Researcher: The target is a cyanobacterial CP12 domain-containing protein: MGWFSKPKIENELGQYLPDSDAQPCTESEEIGARNRSQAQKKCEKTAEEYGGTDAQVSPTDRAGRWDCKFKVWR

The starting binder is a nanobody, numbered sequentially like the target: QVQLVESGGGLVQAGGSLRLSCAASGYTSGISLMGWYRQAPGKERELVAGIYLKVGKTYYADSVKGRFTISRDNAKNTVYLQMNSLKPEDTAVYYCAADANGDDFRRYWGQGTQVTVSS

Where does it sit?

Modeller: The site spans the target's helical E49 and Y50, strand residues including Y16, E27, W73 and R74, and loop residues such as D21 and A22. The binder's CDR2 faces E27, E49, Y50 and R74, while CDR3 reaches Y16, A22 and W73. All structures and binding effects here are model predictions, so experiments might show something different.

Researcher: Is R106Y, in CDR3, deleterious to binding?

Modeller: No, it is predicted to be about neutral, so the starting design remains the baseline. Arginine rests against target Y16, whereas tyrosine only grazes target K8 in a shifted pose. That particular contact with Y16 seems dispensable.

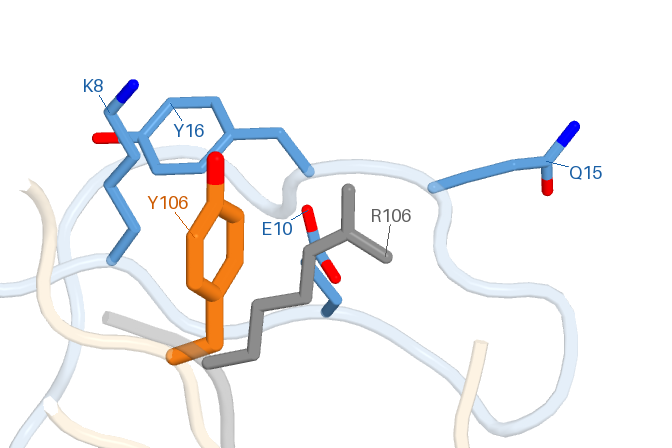
R106Y near target K8, E10, Q15 and Y16, with the old side chain gray, the new one orange and target residues blue. Here and below, any dashes link polar atoms that lie close in one sampled model; the description keeps to bonds found in a majority of the models.

Researcher: True or false: R106M changes binding very little.

Modeller: False; predicted binding deteriorates, and the baseline stays. The variant cannot be placed reliably on the target. Arginine and tyrosine both have hydrogen-bonding tips that methionine lacks, which may matter here, though the contacts do not establish it.

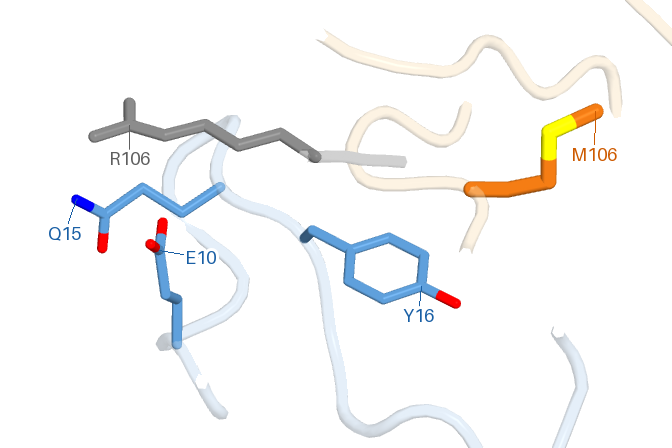
R106M near target E10, Q15 and Y16.

Researcher: Does A100E, also in CDR3, weaken binding?

Modeller: No, it strengthens predicted binding and becomes the baseline. Neither alanine nor glutamate touches the target consistently, so direct contacts do not explain the gain. The pose moves, suggesting an indirect effect through the loop.

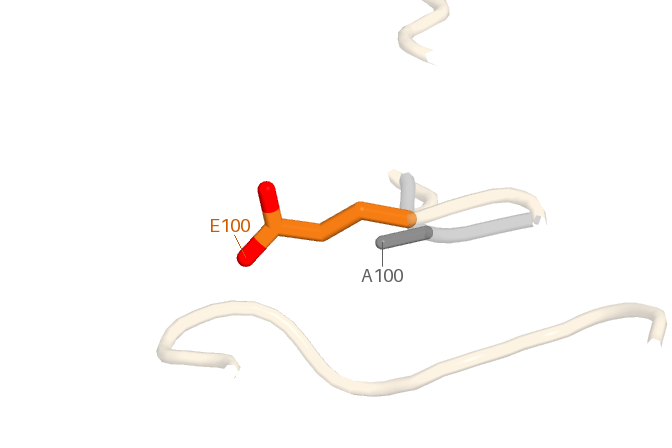
A100E, with no target residue close enough to draw.

Researcher: What consequence does S32T/N101S/R107Y have?

Modeller: Predicted binding becomes much weaker, with no dependable pose, so the variant is dropped. S32 in CDR1 and N101 in CDR3 only skim the target, but R107 lies against target L17 and hydrogen-bonds to the backbone of target W73. Replacing that flexible hydrogen-bond donor with a ring is a plausible cause, though it is not isolated.

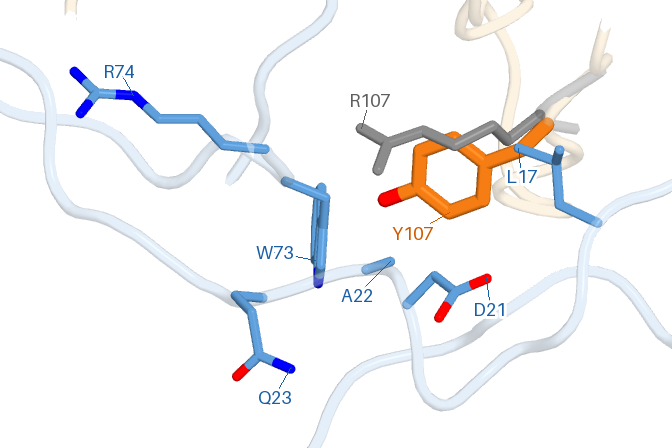
R107Y among target L17, D21, A22, W73 and R74.

Researcher: Does Y52H/Y59H/Y108N leave binding intact?

Modeller: No, it severely impairs predicted binding and is discarded; the placement becomes uncertain. In CDR2, Y52 hydrogen-bonds to target E27 and R74 and leans on target Y50, while Y59 rests against target R74. Y108 in CDR3 meets target Q15. The shorter histidines may fail to reach those CDR2 partners.

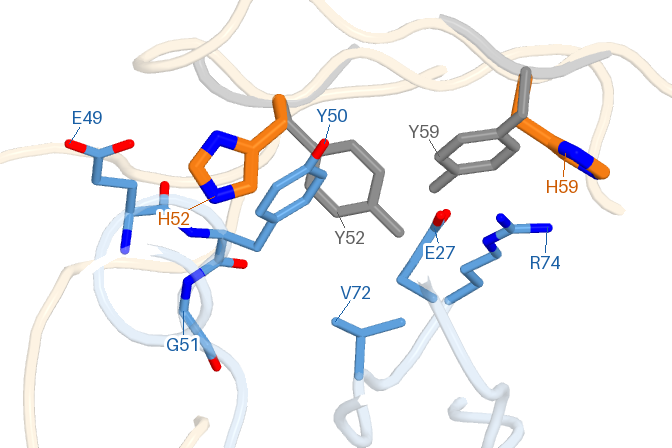
Y52H and Y59H near target E27, Y50 and R74.

Researcher: Is K57R/N101R deleterious?

Modeller: Yes, strongly so in the prediction, which finds no reliable arrangement. The baseline stays. K57 in CDR2 forms a salt bridge with target E27 and lies along target Y50. Arginine keeps the charge, but its broad tip may fit poorly. Alternatively, the trouble may be extra bulk at 101, which brushes target E48 and G51.

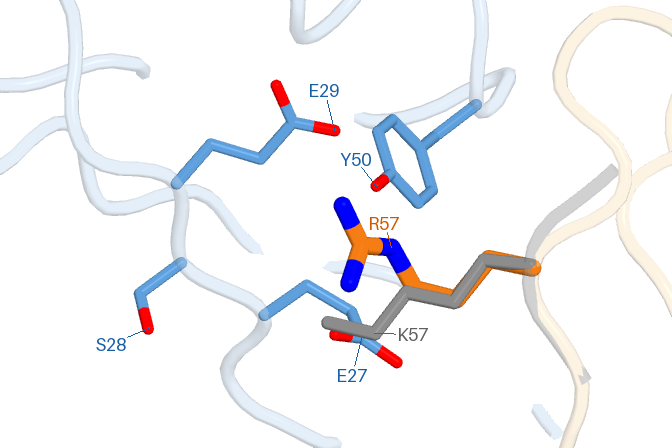
K57R near target E27, S28, E29 and Y50.

Researcher: True or false: V55I/Y108M changes binding very little.

Modeller: False; predicted binding deteriorates sharply, the pose is unresolved, and neither substitution is kept. V55 in CDR2 nestles against target E49 and Y50, where an extra carbon might crowd the helix. The ring that meets target Q15 goes too, so the cause is ambiguous.

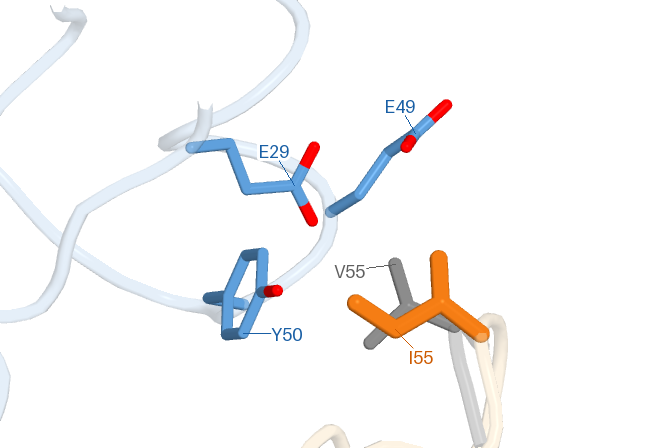
V55I near target E29, E49 and Y50.

Researcher: Does Y52H/K54P/R107K weaken binding?

Modeller: Yes, greatly, by prediction; the variant has no trustworthy pose and is set aside. Y52's hydrogen bonds are again at risk. Proline replaces a lysine lying against target E49 and could distort CDR2, while lysine at 107 may not reproduce arginine's bond to the target W73 backbone.

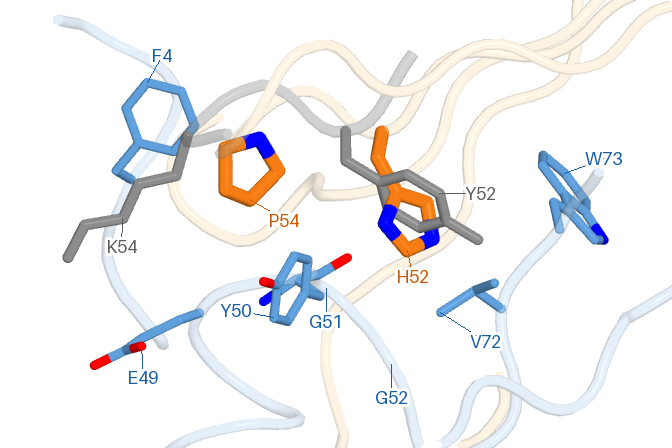
Y52H and K54P near target E49, Y50, G51 and W73.

Researcher: What consequence does K57V/F105Y/Y108A have?

Modeller: Binding is expected to become much weaker, with no clear placement, so the baseline holds. Valine cannot form a salt bridge with target E27. F105 in CDR3 sits against target P7, A22 and W73, a nonpolar patch that may dislike a hydroxyl. Alanine also removes the ring beside target Q15, so these effects cannot be separated.

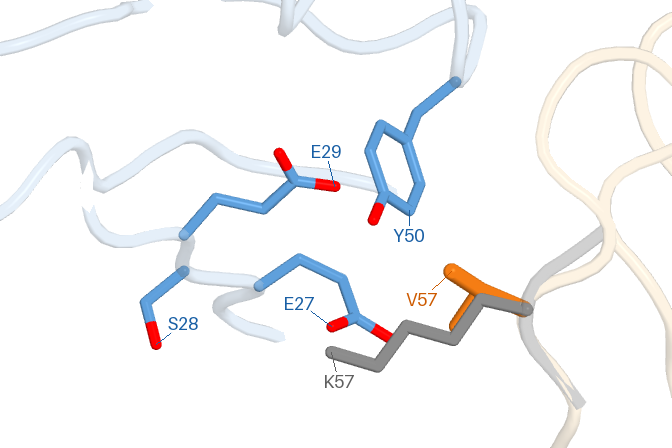
K57V near target E27, S28, E29 and Y50.

Researcher: Does L33H/D103S/Y108S leave binding intact?

Modeller: Yes, and it improves predicted binding, giving a new baseline. Histidine at 33 in CDR1 grazes target W73 and R74, as leucine does. Position 103 stays clear of the target, and S108 gives up the contact with target Q15. The pose shifts, bringing framework Y37 against target R74, which may help. No single substitution earns the credit, but Y108 appears expendable.

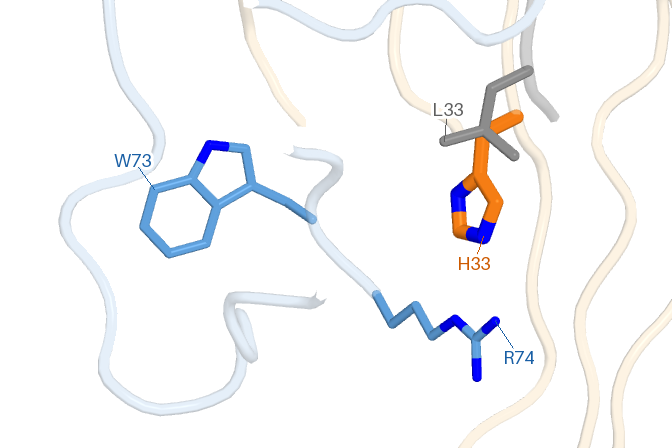
L33H beside target W73 and R74.

Researcher: Is S32L/K57W deleterious?

Modeller: Yes, predicted binding falls steeply, no convincing pose emerges, and the variant is dropped. Tryptophan removes the charge paired with target E27, while leucine adds bulk near target Y50 and G51. Arginine, valine and tryptophan at 57 all accompany large losses, suggesting lysine fits specifically, although none is tested alone.

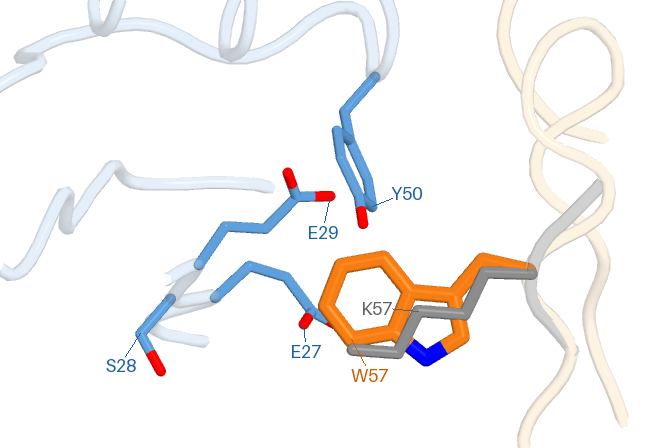
K57W near target E27, S28, E29 and Y50.

Researcher: True or false: Y59D changes binding very little.

Modeller: False; predicted binding deteriorates greatly and the pose becomes doubtful, so Y59 stays. Aspartate might seem a natural partner for target R74, but tyrosine offers a broad face for arginine to lie against. That surface probably matters more than an opposite charge.

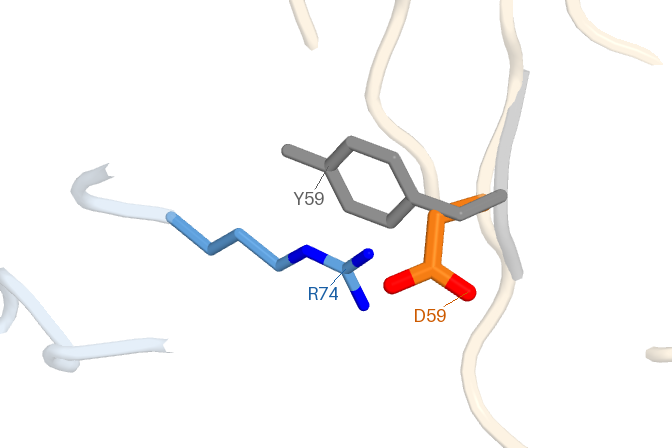
Y59D beside target R74.

Researcher: Does Y27L/S29Y/D99W weaken binding?

Modeller: No, it strengthens predicted binding and becomes the baseline. In CDR3, D99 only brushes target W73, whereas tryptophan lies against target A22, W73 and R74. In CDR1, L27 keeps contact with target W3 but loses F4, and position 29 moves from skimming target F4 to skimming K6 and P7.

As the pose shifts, H33 hydrogen-bonds to the target W73 backbone and R107 gains salt bridges with target D19 and D21, although V55 leaves target E49. The tryptophan looks the likeliest contributor, but this variant does not isolate it.

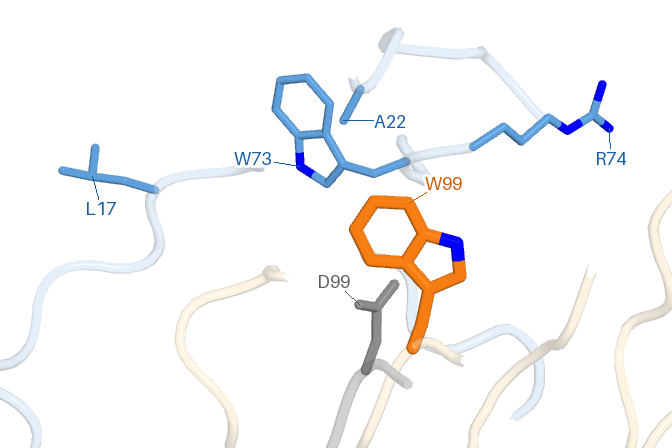
D99W among target L17, A22, W73 and R74.

Researcher: What consequence does L53Y/Y59D have?

Modeller: Predicted binding becomes much weaker, without a credible pose, and the baseline is unchanged. L53 in CDR2 touches target W3, but we learn little about it, because removing Y59's ring from target R74 is already very damaging alone.

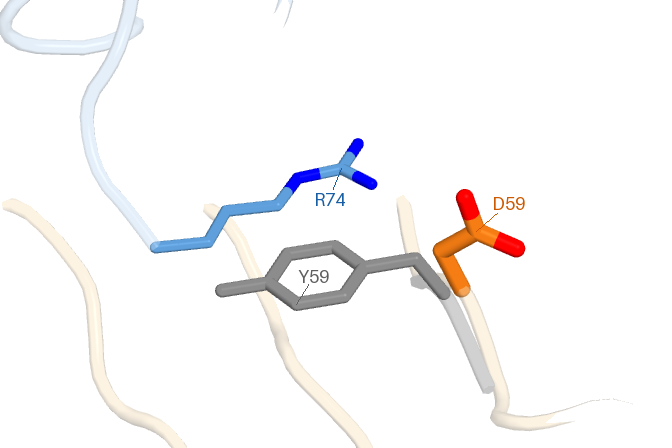
Y59D next to target R74.

Researcher: Does D104T, in CDR3, leave binding intact?

Modeller: Yes, predicted binding is essentially untouched, and the substitution is not kept. Aspartate grazes target L17, while threonine grazes target G51, T53 and W73. Such marginal contacts probably contribute little either way.

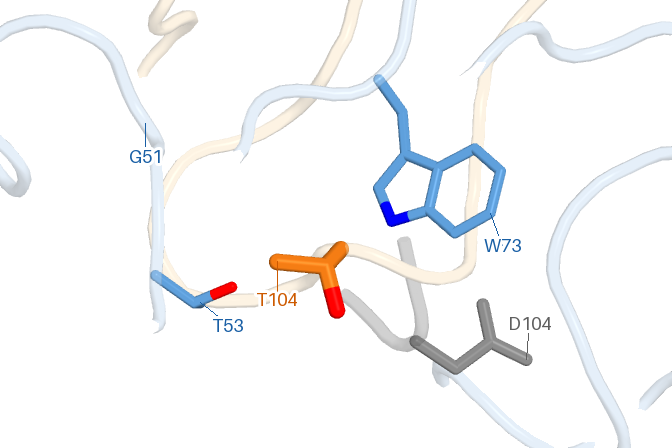
D104T near target G51, T53 and W73.

Researcher: Is the reversion W99D deleterious?

Modeller: Yes, it is predicted to be deleterious, so W99 stays. Contact with target A22, W73 and R74 shrinks to a light touch on W73. The H33 and Y52 hydrogen bonds to target W73 and E27 also vanish, as does R107's salt bridge with target D19. New contacts, including H33 and L47 against target R74, do not compensate. This isolates the tryptophan's value and suggests it steadies the surrounding interface.

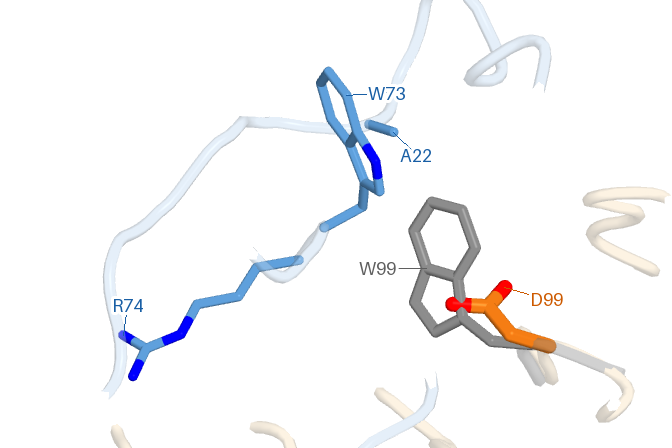
W99D near target A22, W73 and R74.

Researcher: True or false: Y29S/D104Y changes binding very little.

Modeller: False; predicted binding improves, and this becomes the baseline. Y29's light contacts with target K6 and P7 disappear, as does D104's with target L17. Neither replacement touches the target consistently. The pose shifts, but the contacts at these positions do not explain the gain.

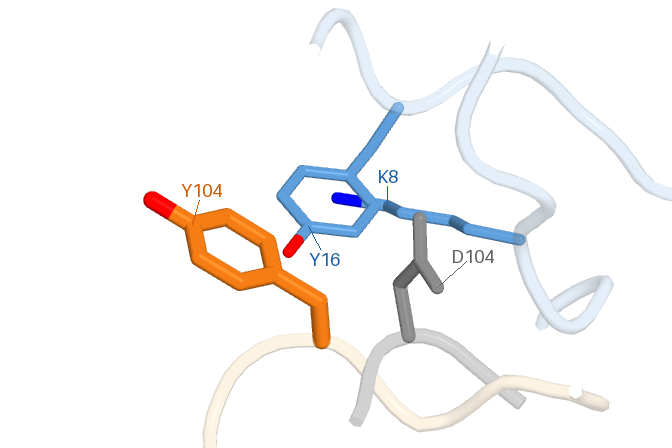
D104Y with target K8 and Y16.

Researcher: Does W99N/R106F weaken binding?

Modeller: Yes, in the prediction it does, and the baseline stays. In an altered pose, asparagine hydrogen-bonds to the target W73 backbone but gives up tryptophan's broad contact with target P7, A22, W73 and R74. R106 lies against target K8 and Y16 and hydrogen-bonds to Y16, whereas phenylalanine makes no lasting contact. Either loss could contribute.

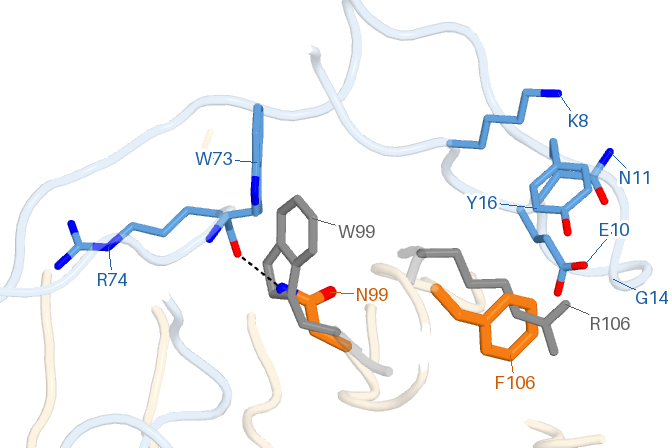
W99N and R106F near target K8, Y16, W73 and R74.

Researcher: Which design comes out best overall?

Modeller: It carries Y27L/L33H/D99W/A100E/D103S/D104Y/Y108S and is predicted to bind far better than the start, with a confidently modelled interface: QVQLVESGGGLVQAGGSLRLSCAASGLTSGISHMGWYRQAPGKERELVAGIYLKVGKTYYADSVKGRFTISRDNAKNTVYLQMNSLKPEDTAVYYCAAWENGSYFRRSWGQGTQVTVSS

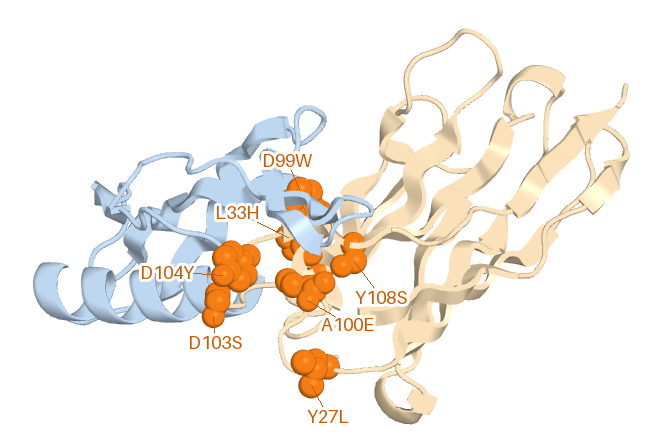
The whole final complex, with the target pale blue, the binder pale orange and side chains that differ from the start as orange spheres.

Researcher: What does this target want from a binder?

Modeller: The predictions favor aromatic surface around target W73 and R74. The clearest evidence is for the binder's W99, spanning target P7, A22, W73 and R74, and Y59, against target R74. F105 and Y37 add ring contacts, and H33 bonds to the target W73 backbone.

They also favor the original CDR2, though mostly on evidence from combined substitutions: Y52 hydrogen-bonding to target E27 and R74, K57 pairing with target E27, and compact V55 against the helix. Elsewhere, arginines suit the site, with R45 and R107 pairing with target D21 and D19, and R106 bonding to target Y16. The backbones of F105 and R107 hydrogen-bond to that of target K8.

Positions 100, 103, 104 and 108 leave room for change. The predictions argue against aspartate at 59, small polar residues at 99, methionine at 106, and assuming that conservative substitutions in CDR2 are safe.